Q: The target is the bacterial iron-sulfur cluster assembly protein CyaY.

Target sequence: MNPSEFDSLADAMMERIARAVEESGADCDCEPKDAGVLELEFADGSRIVVNRHSAAREIWVAARSGGYHFRWNGSGWVDTRGGGELLAALSKLVSEQSNRAVVLR

Starting minibinder: QNLREVERLLLRDENGRVYRFIAYEDDDGIPYLRREDEPPGTEYVVSEPDPNIIYVVYPDGSVERFTRVDQ

A model of the two together, with the target as the first chain:
């Protein structure tokens, strides 16, 4: 994947994450930070940080439970350790830190 | 988890205080940081959105932003 293709796909996914969080009804605030980071802040003060990592061609999610890296496979952003698709994984992380079931679409 | 030491670095918090950290990676390439003044086993997950910016995510879910201090 070349840098321009990564930037385009990653930009689209970051925008989709922000919109999905806002539309989900989750009890968290989504705030852009420097360097293109999205920070989700939950009612208990805990946070999730989502960023691109351009050198690795990945999107990184740092949550209370651990670090998760996602790479484009031609059709979706998938966990580099063989987990799942990014929005499904992020739904689980948001649900855990908000203490309610949340589905990000 | 097998954490491999990658580097030692100085990081400045948002109040300007400087801390000594050790950077690690696990077998999957996930990075962690530990303050040198904390015992082994207190390694924290990080976000590295930029070569000079690091966010640390703590076990309670709180997040702290650091910048690298140049040598």
């Amino acid at each position: 994947m070349n840098p321009s293709e990564f930037d385009s796909l990653a930009d689209a996914m970051m925008e989709r994450i922000a919109r999905a969080v806002e539309e989900s009804g989750a009890d968290c605030d989504c705030e852009p930070k420097d360097a293109g980071v999205l920070e989700l802040e939950f009612a208990d003060g805990s946070r999730i940080v989502v960023n691109r990592h351009s050198a690795a061609r990945e999107i990184w999610v740092a949550a209370r439970s651990g670090g998760y890296h996602f790479r484009w496979n031609g059709s979706g952003w998938v966990d580099t350790r063989g987990g799942g698709e990014l929005l499904a994984a992020l739904s689980k992380l948001v649900s855990e830190q908000s203490n309610r079931a949340v589905v990000l679409r | 988890q097998n954490l491999r030491e990658v580097e030692r670095l100085l990081l400045r918090d948002e109040n300007g205080r400087v801390y000594r950290f050790i950077a690690y990676e696990d077998d999957d390439g996930i990075p962690y940081l530990r303050r040198e003044d904390e015992p082994p086993g207190t390694e924290y997950v990080v976000s590295e959105p930029d070569p000079n910016i690091i966010y640390v995510v703590y076990p309670d879910g709180s997040v702290e932003r650091f910048t690298r201090v140049d040598q």

A: The structures and all effects on binding are computed rather than measured, reflecting how a structure prediction model rates the interface.

Q: What does S47N do in the binder's fourth strand?

A: Predicted binding is reduced, so the starting design remains the running best. Serine touches target V49 and hydrogen-bonds to target N51. Asparagine keeps both interactions, adding packing against N51 and a hydrogen bond to the V49 backbone. Elsewhere, binder D28 gains a salt bridge to target R81, while binder V57 loses target A63. The larger side chain may disturb the fit nearby.

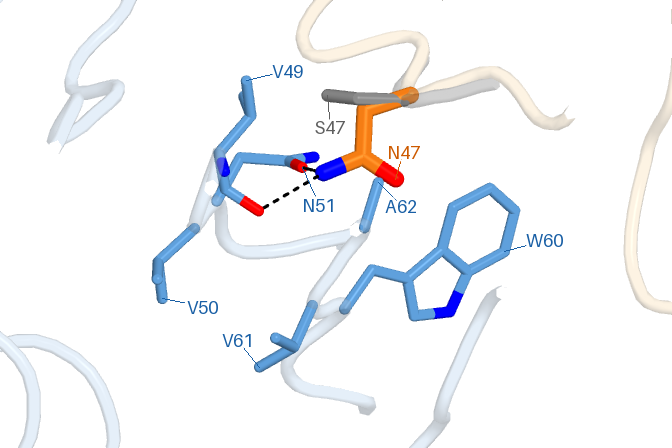
Binder change S47N, old side chain gray and new orange, with target residues including V49, N51 and W60 in blue. These views use one predicted model apiece and draw its polar contacts as dashes; a bond that most other predictions lack is treated as absent in the text.

Q: What about P49R, in the loop after that strand?

A: The variant is predicted to bind far more weakly. Proline rests against target A35, V37 and N51, whereas with arginine the binder cannot be placed reliably. A compact, rigid ring probably suits this partly nonpolar patch better than a long, charged chain.

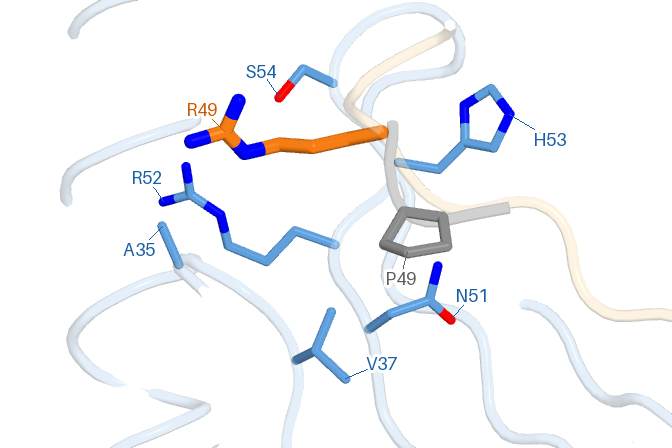
Binder change P49R, with target residues including A35, V37 and N51.

Q: And G61Y, in the sixth strand?

A: Predicted binding is sharply reduced. Glycine makes a backbone-to-backbone hydrogen bond with target R47, and tyrosine leaves the binding arrangement uncertain. The close approach may depend on glycine's small size or the unusual backbone angles it allows.

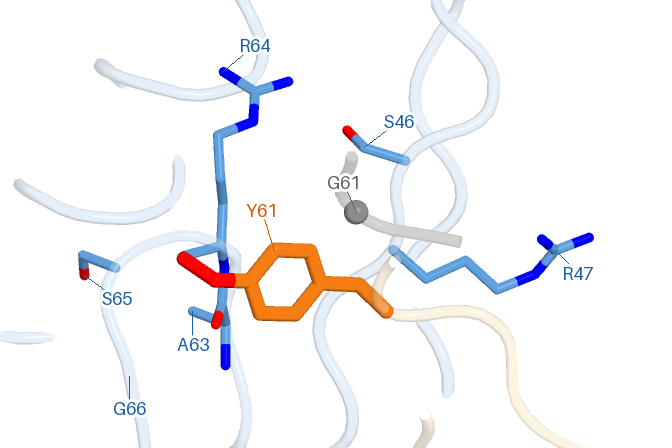
Binder change G61Y, with target residues including S46, R47 and R64.

Q: How does the loop change E48D fare?

A: It greatly reduces predicted binding. Glutamate lies against target W60, while aspartate instead meets target R52 and S54, hydrogen-bonding to the latter. The charge is the same, which suggests that the shorter reach is the problem.

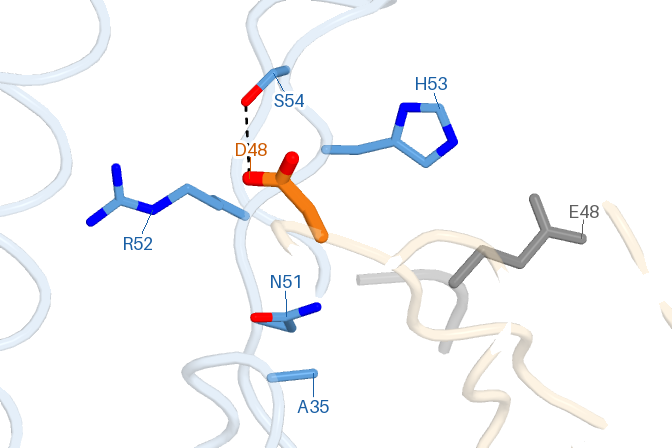
Binder change E48D, with the old binder laid onto the new pose near target R52, H53 and S54.

Q: What if the charge is reversed with E48K?

A: Predicted binding is essentially unchanged, and glutamate stays. Lysine also lies against target W60, so enough length to reach that ring seems to matter more than the sign of the charge.

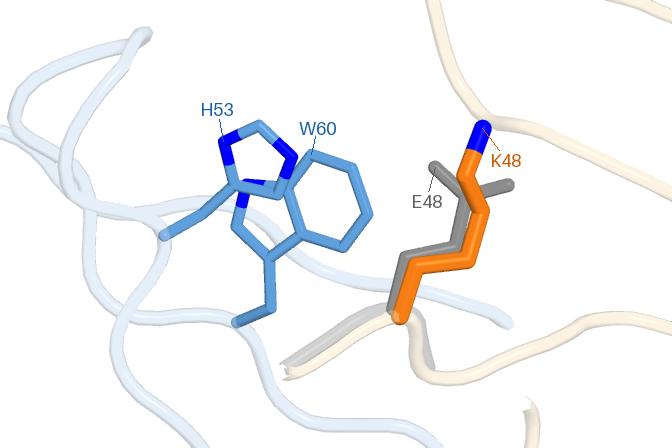
Binder change E48K, with target H53 and W60.

Q: What happens with V57Q, in the fifth strand?

A: Much weaker binding is predicted. Valine sits against target A62 and A63, but glutamine yields no dependable model of the complex. Two alanine side chains offer an amide no hydrogen-bond partners, which may explain the preference for valine.

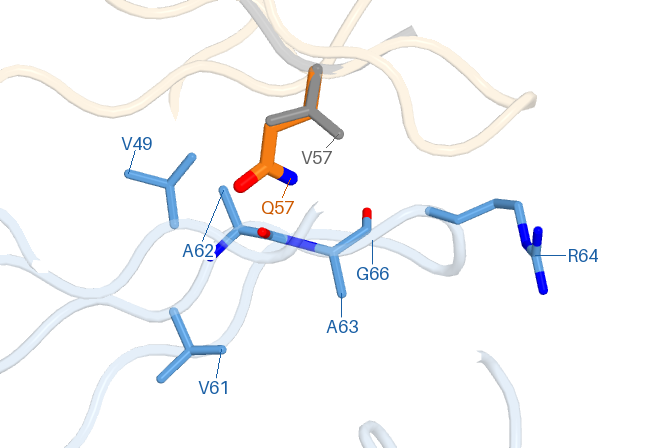
Binder change V57Q, with the variant laid onto the earlier design's pose near target A62, A63 and R64.

Q: Back in the loop, what does E48Q do?

A: Predicted binding is improved, and this variant becomes the running best. Glutamate's packing against target W60 gives way to a backbone hydrogen bond with target H53. Glutamine keeps the length without the charge, which may let the loop settle closer to the histidine.

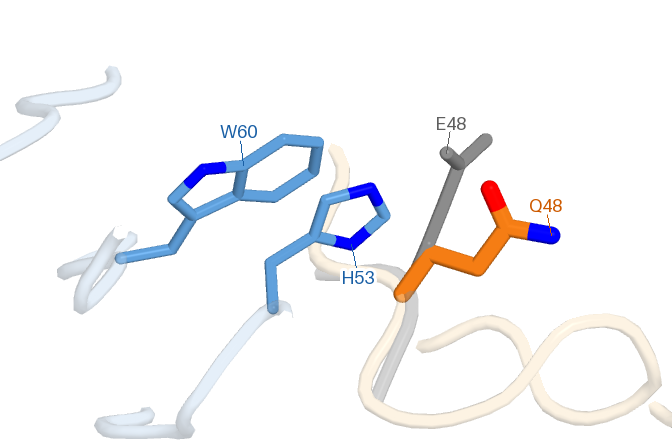
Binder change E48Q, with target H53 and W60.

Q: With Q48 in place, what about L33A in the third strand?

A: Predicted binding stays about the same, and the change is not kept. Neither side chain touches the target consistently. Binder V45 loses target A62, and binder Y55 loses its hydrogen bond to target D34, apparently at little cost.

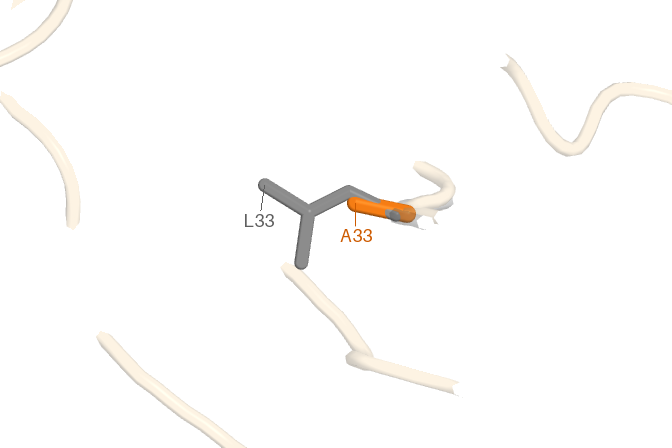
Binder change L33A, with no target residue close enough to draw.

Q: And D28Q, in the loop before that strand?

A: This variant is predicted to bind much more weakly. Both residues touch target R81, but glutamine lacks the negative charge that complements arginine. Binder Q48 also loses its backbone hydrogen bond with target H53, and either loss could contribute.

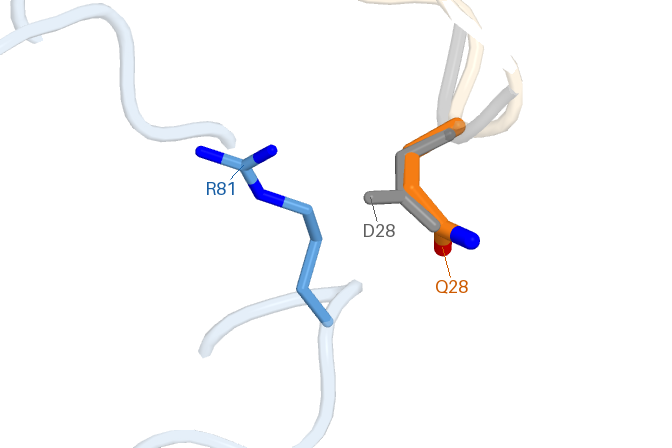
Binder change D28Q, with target R81.

Q: How does V57Y compare with the running best?

A: Predicted binding is greatly reduced. Where valine fits against target A62 and A63, tyrosine leaves the binder without a reliable placement. Together with V57Q, this suggests a site with little room for larger side chains, whether polar or aromatic.

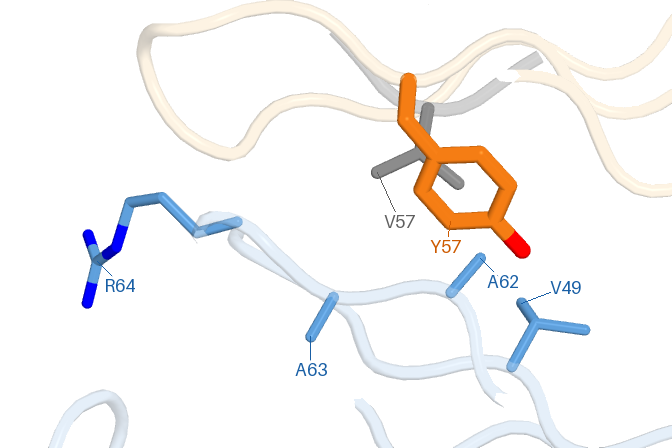
Binder change V57Y, with target V49, A62, A63 and R64.

Q: What does D60F do, in the loop between the fifth and sixth strands?

A: It strongly reduces predicted binding, although both residues only graze target S46 and R64. The contacts lost elsewhere are the same ones that L33A loses harmlessly, so the contacts do not explain this result.

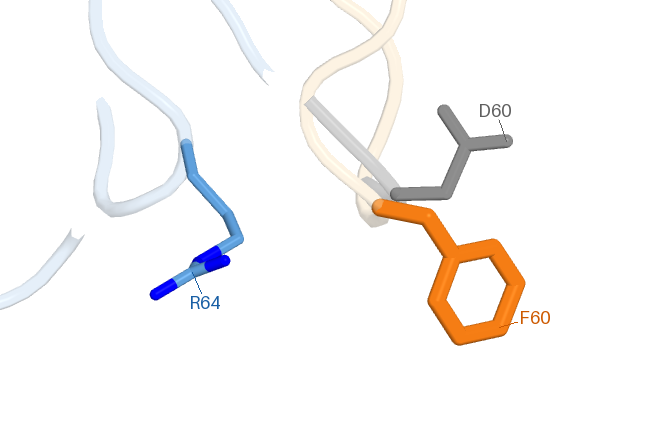
Binder change D60F, with target R64.

Q: What about Y55Q, in the fifth strand?

A: Binding is predicted to be far weaker. Tyrosine leans on target V37 and hydrogen-bonds to target D34, while the glutamine complex is too uncertain to interpret. Since L33A tolerates losing that hydrogen bond, the aromatic ring may be the more important feature.

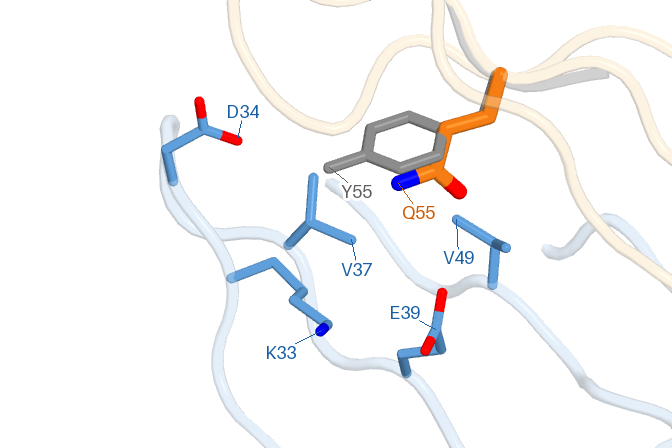
Binder change Y55Q, with the variant laid onto the earlier design's pose near target D34, V37 and V49.

Q: And V45P, in the fourth strand?

A: The variant is predicted to bind more tightly, making E48Q+V45P the running best. Valine touches target A62 and G66, and proline keeps only G66. However, binder Q48 gains packing against target H53, and binder V57 against target R64. Proline often disrupts strands, but here its constrained backbone may help position the surrounding residues.

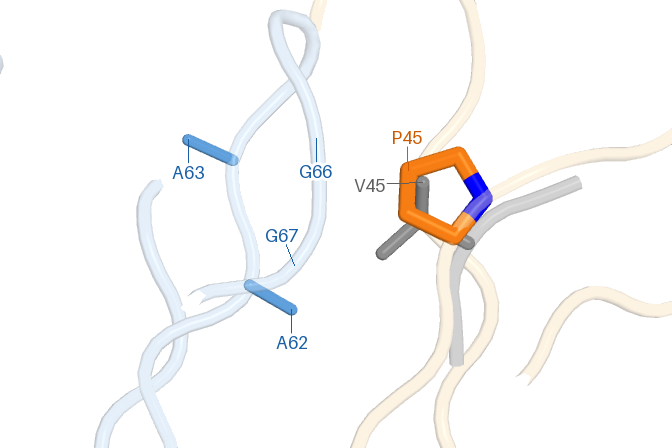
Binder change V45P, with target A62, A63, G66 and G67.

Q: What does S47N do on this background?

A: Predicted binding is reduced, this time by a large margin. Serine simply hydrogen-bonds to target N51. Asparagine keeps that bond, adds others to the backbones of target V49 and W60, and presses against all three residues and target A62. Meanwhile, binder Q48 loses both its bond and its packing with target H53, and binder Y55 loses its bond to target D34. Again, local gains appear to come at the expense of the wider fit.

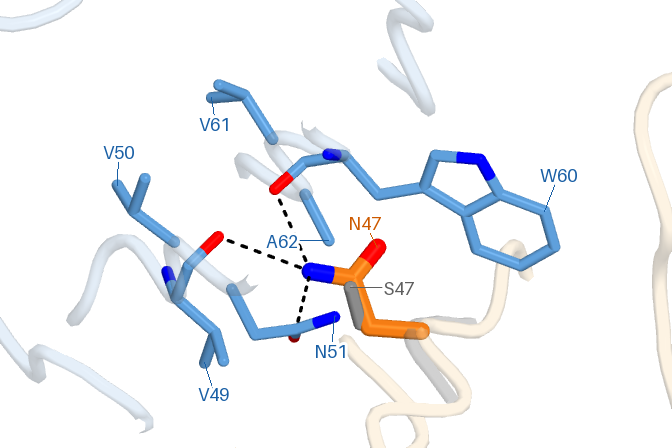
Binder change S47N, with target residues including V49, N51, W60 and A62.

Q: How about the neighboring change V46I?

A: It leaves predicted binding about where it is, so valine stays. Both side chains only brush target W60 and A62, and the extra carbon finds no new partner.

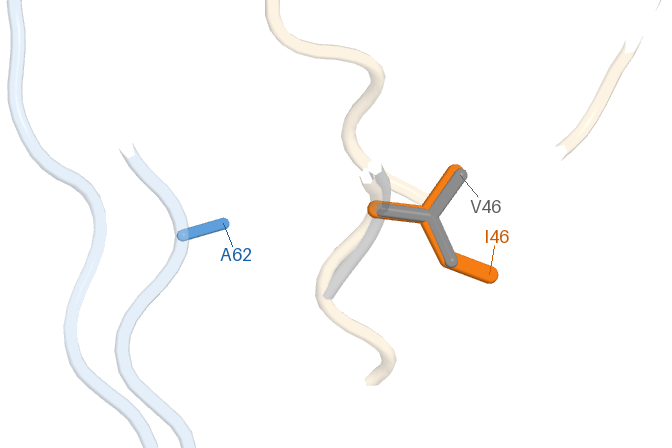
Binder change V46I, with target A62.

Q: And P59Q, in the loop after the fifth strand?

A: Predicted binding is effectively unchanged, and proline is retained. Either residue makes only glancing contact with target R64, suggesting that this side chain contributes little to the interface.

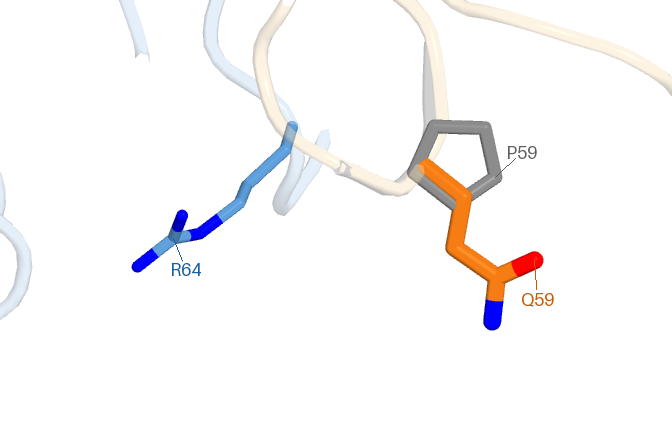
Binder change P59Q, with target R64.

Q: Which design is best overall?

A: It is V45P+E48Q, which has a confidently modelled interface and is predicted to bind far more tightly than the start.

Final sequence: QNLREVERLLLRDENGRVYRFIAYEDDDGIPYLRREDEPPGTEYPVSQPDPNIIYVVYPDGSVERFTRVDQ

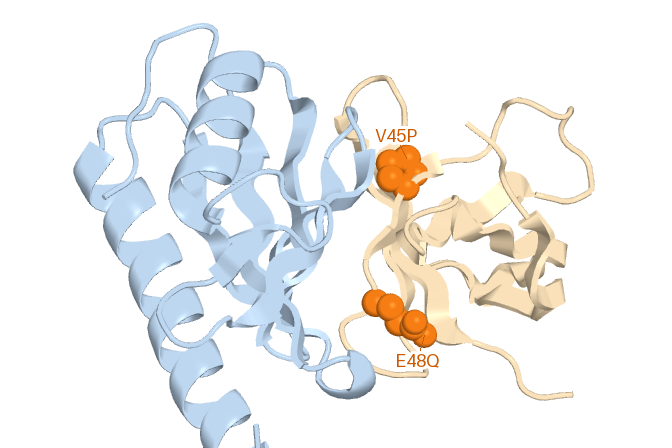
The final complex, with the target pale blue, the binder pale orange and the side chains changed by V45P+E48Q as orange spheres.

Q: What does this target want from a binder?

A: The predictions favor a close fit across the target's strands. On the binder, that means compact nonpolar residues at P49, against target A35, V37 and N51, and at V57, against target A62, A63 and R64. It also means aromatic Y55 over target V37 and V49, small polar S47 bonding to target N51, and G61 pairing with the backbone of target R47. Rigid P45 is favored beside target G66, neutral Q48 beside target H53 and W60, and acidic D28 beside target R81.

Other modelled contacts go untested by any change. Binder I30 and P31 cover the patch formed by target W60, G67 and H69, binder V63 meets target R47 and V49, and binder R65 forms a salt bridge with target D34.

The predictions disfavor the larger side chains tried at binder positions 47, 49, 57 and 61, a shorter one at 48, glutamine at 28 or 55, and phenylalanine at 60. Positions 33, 46 and 59 tolerate the changes tried. Overall, they favor preserving the fit of the whole interface over adding contacts at a single residue.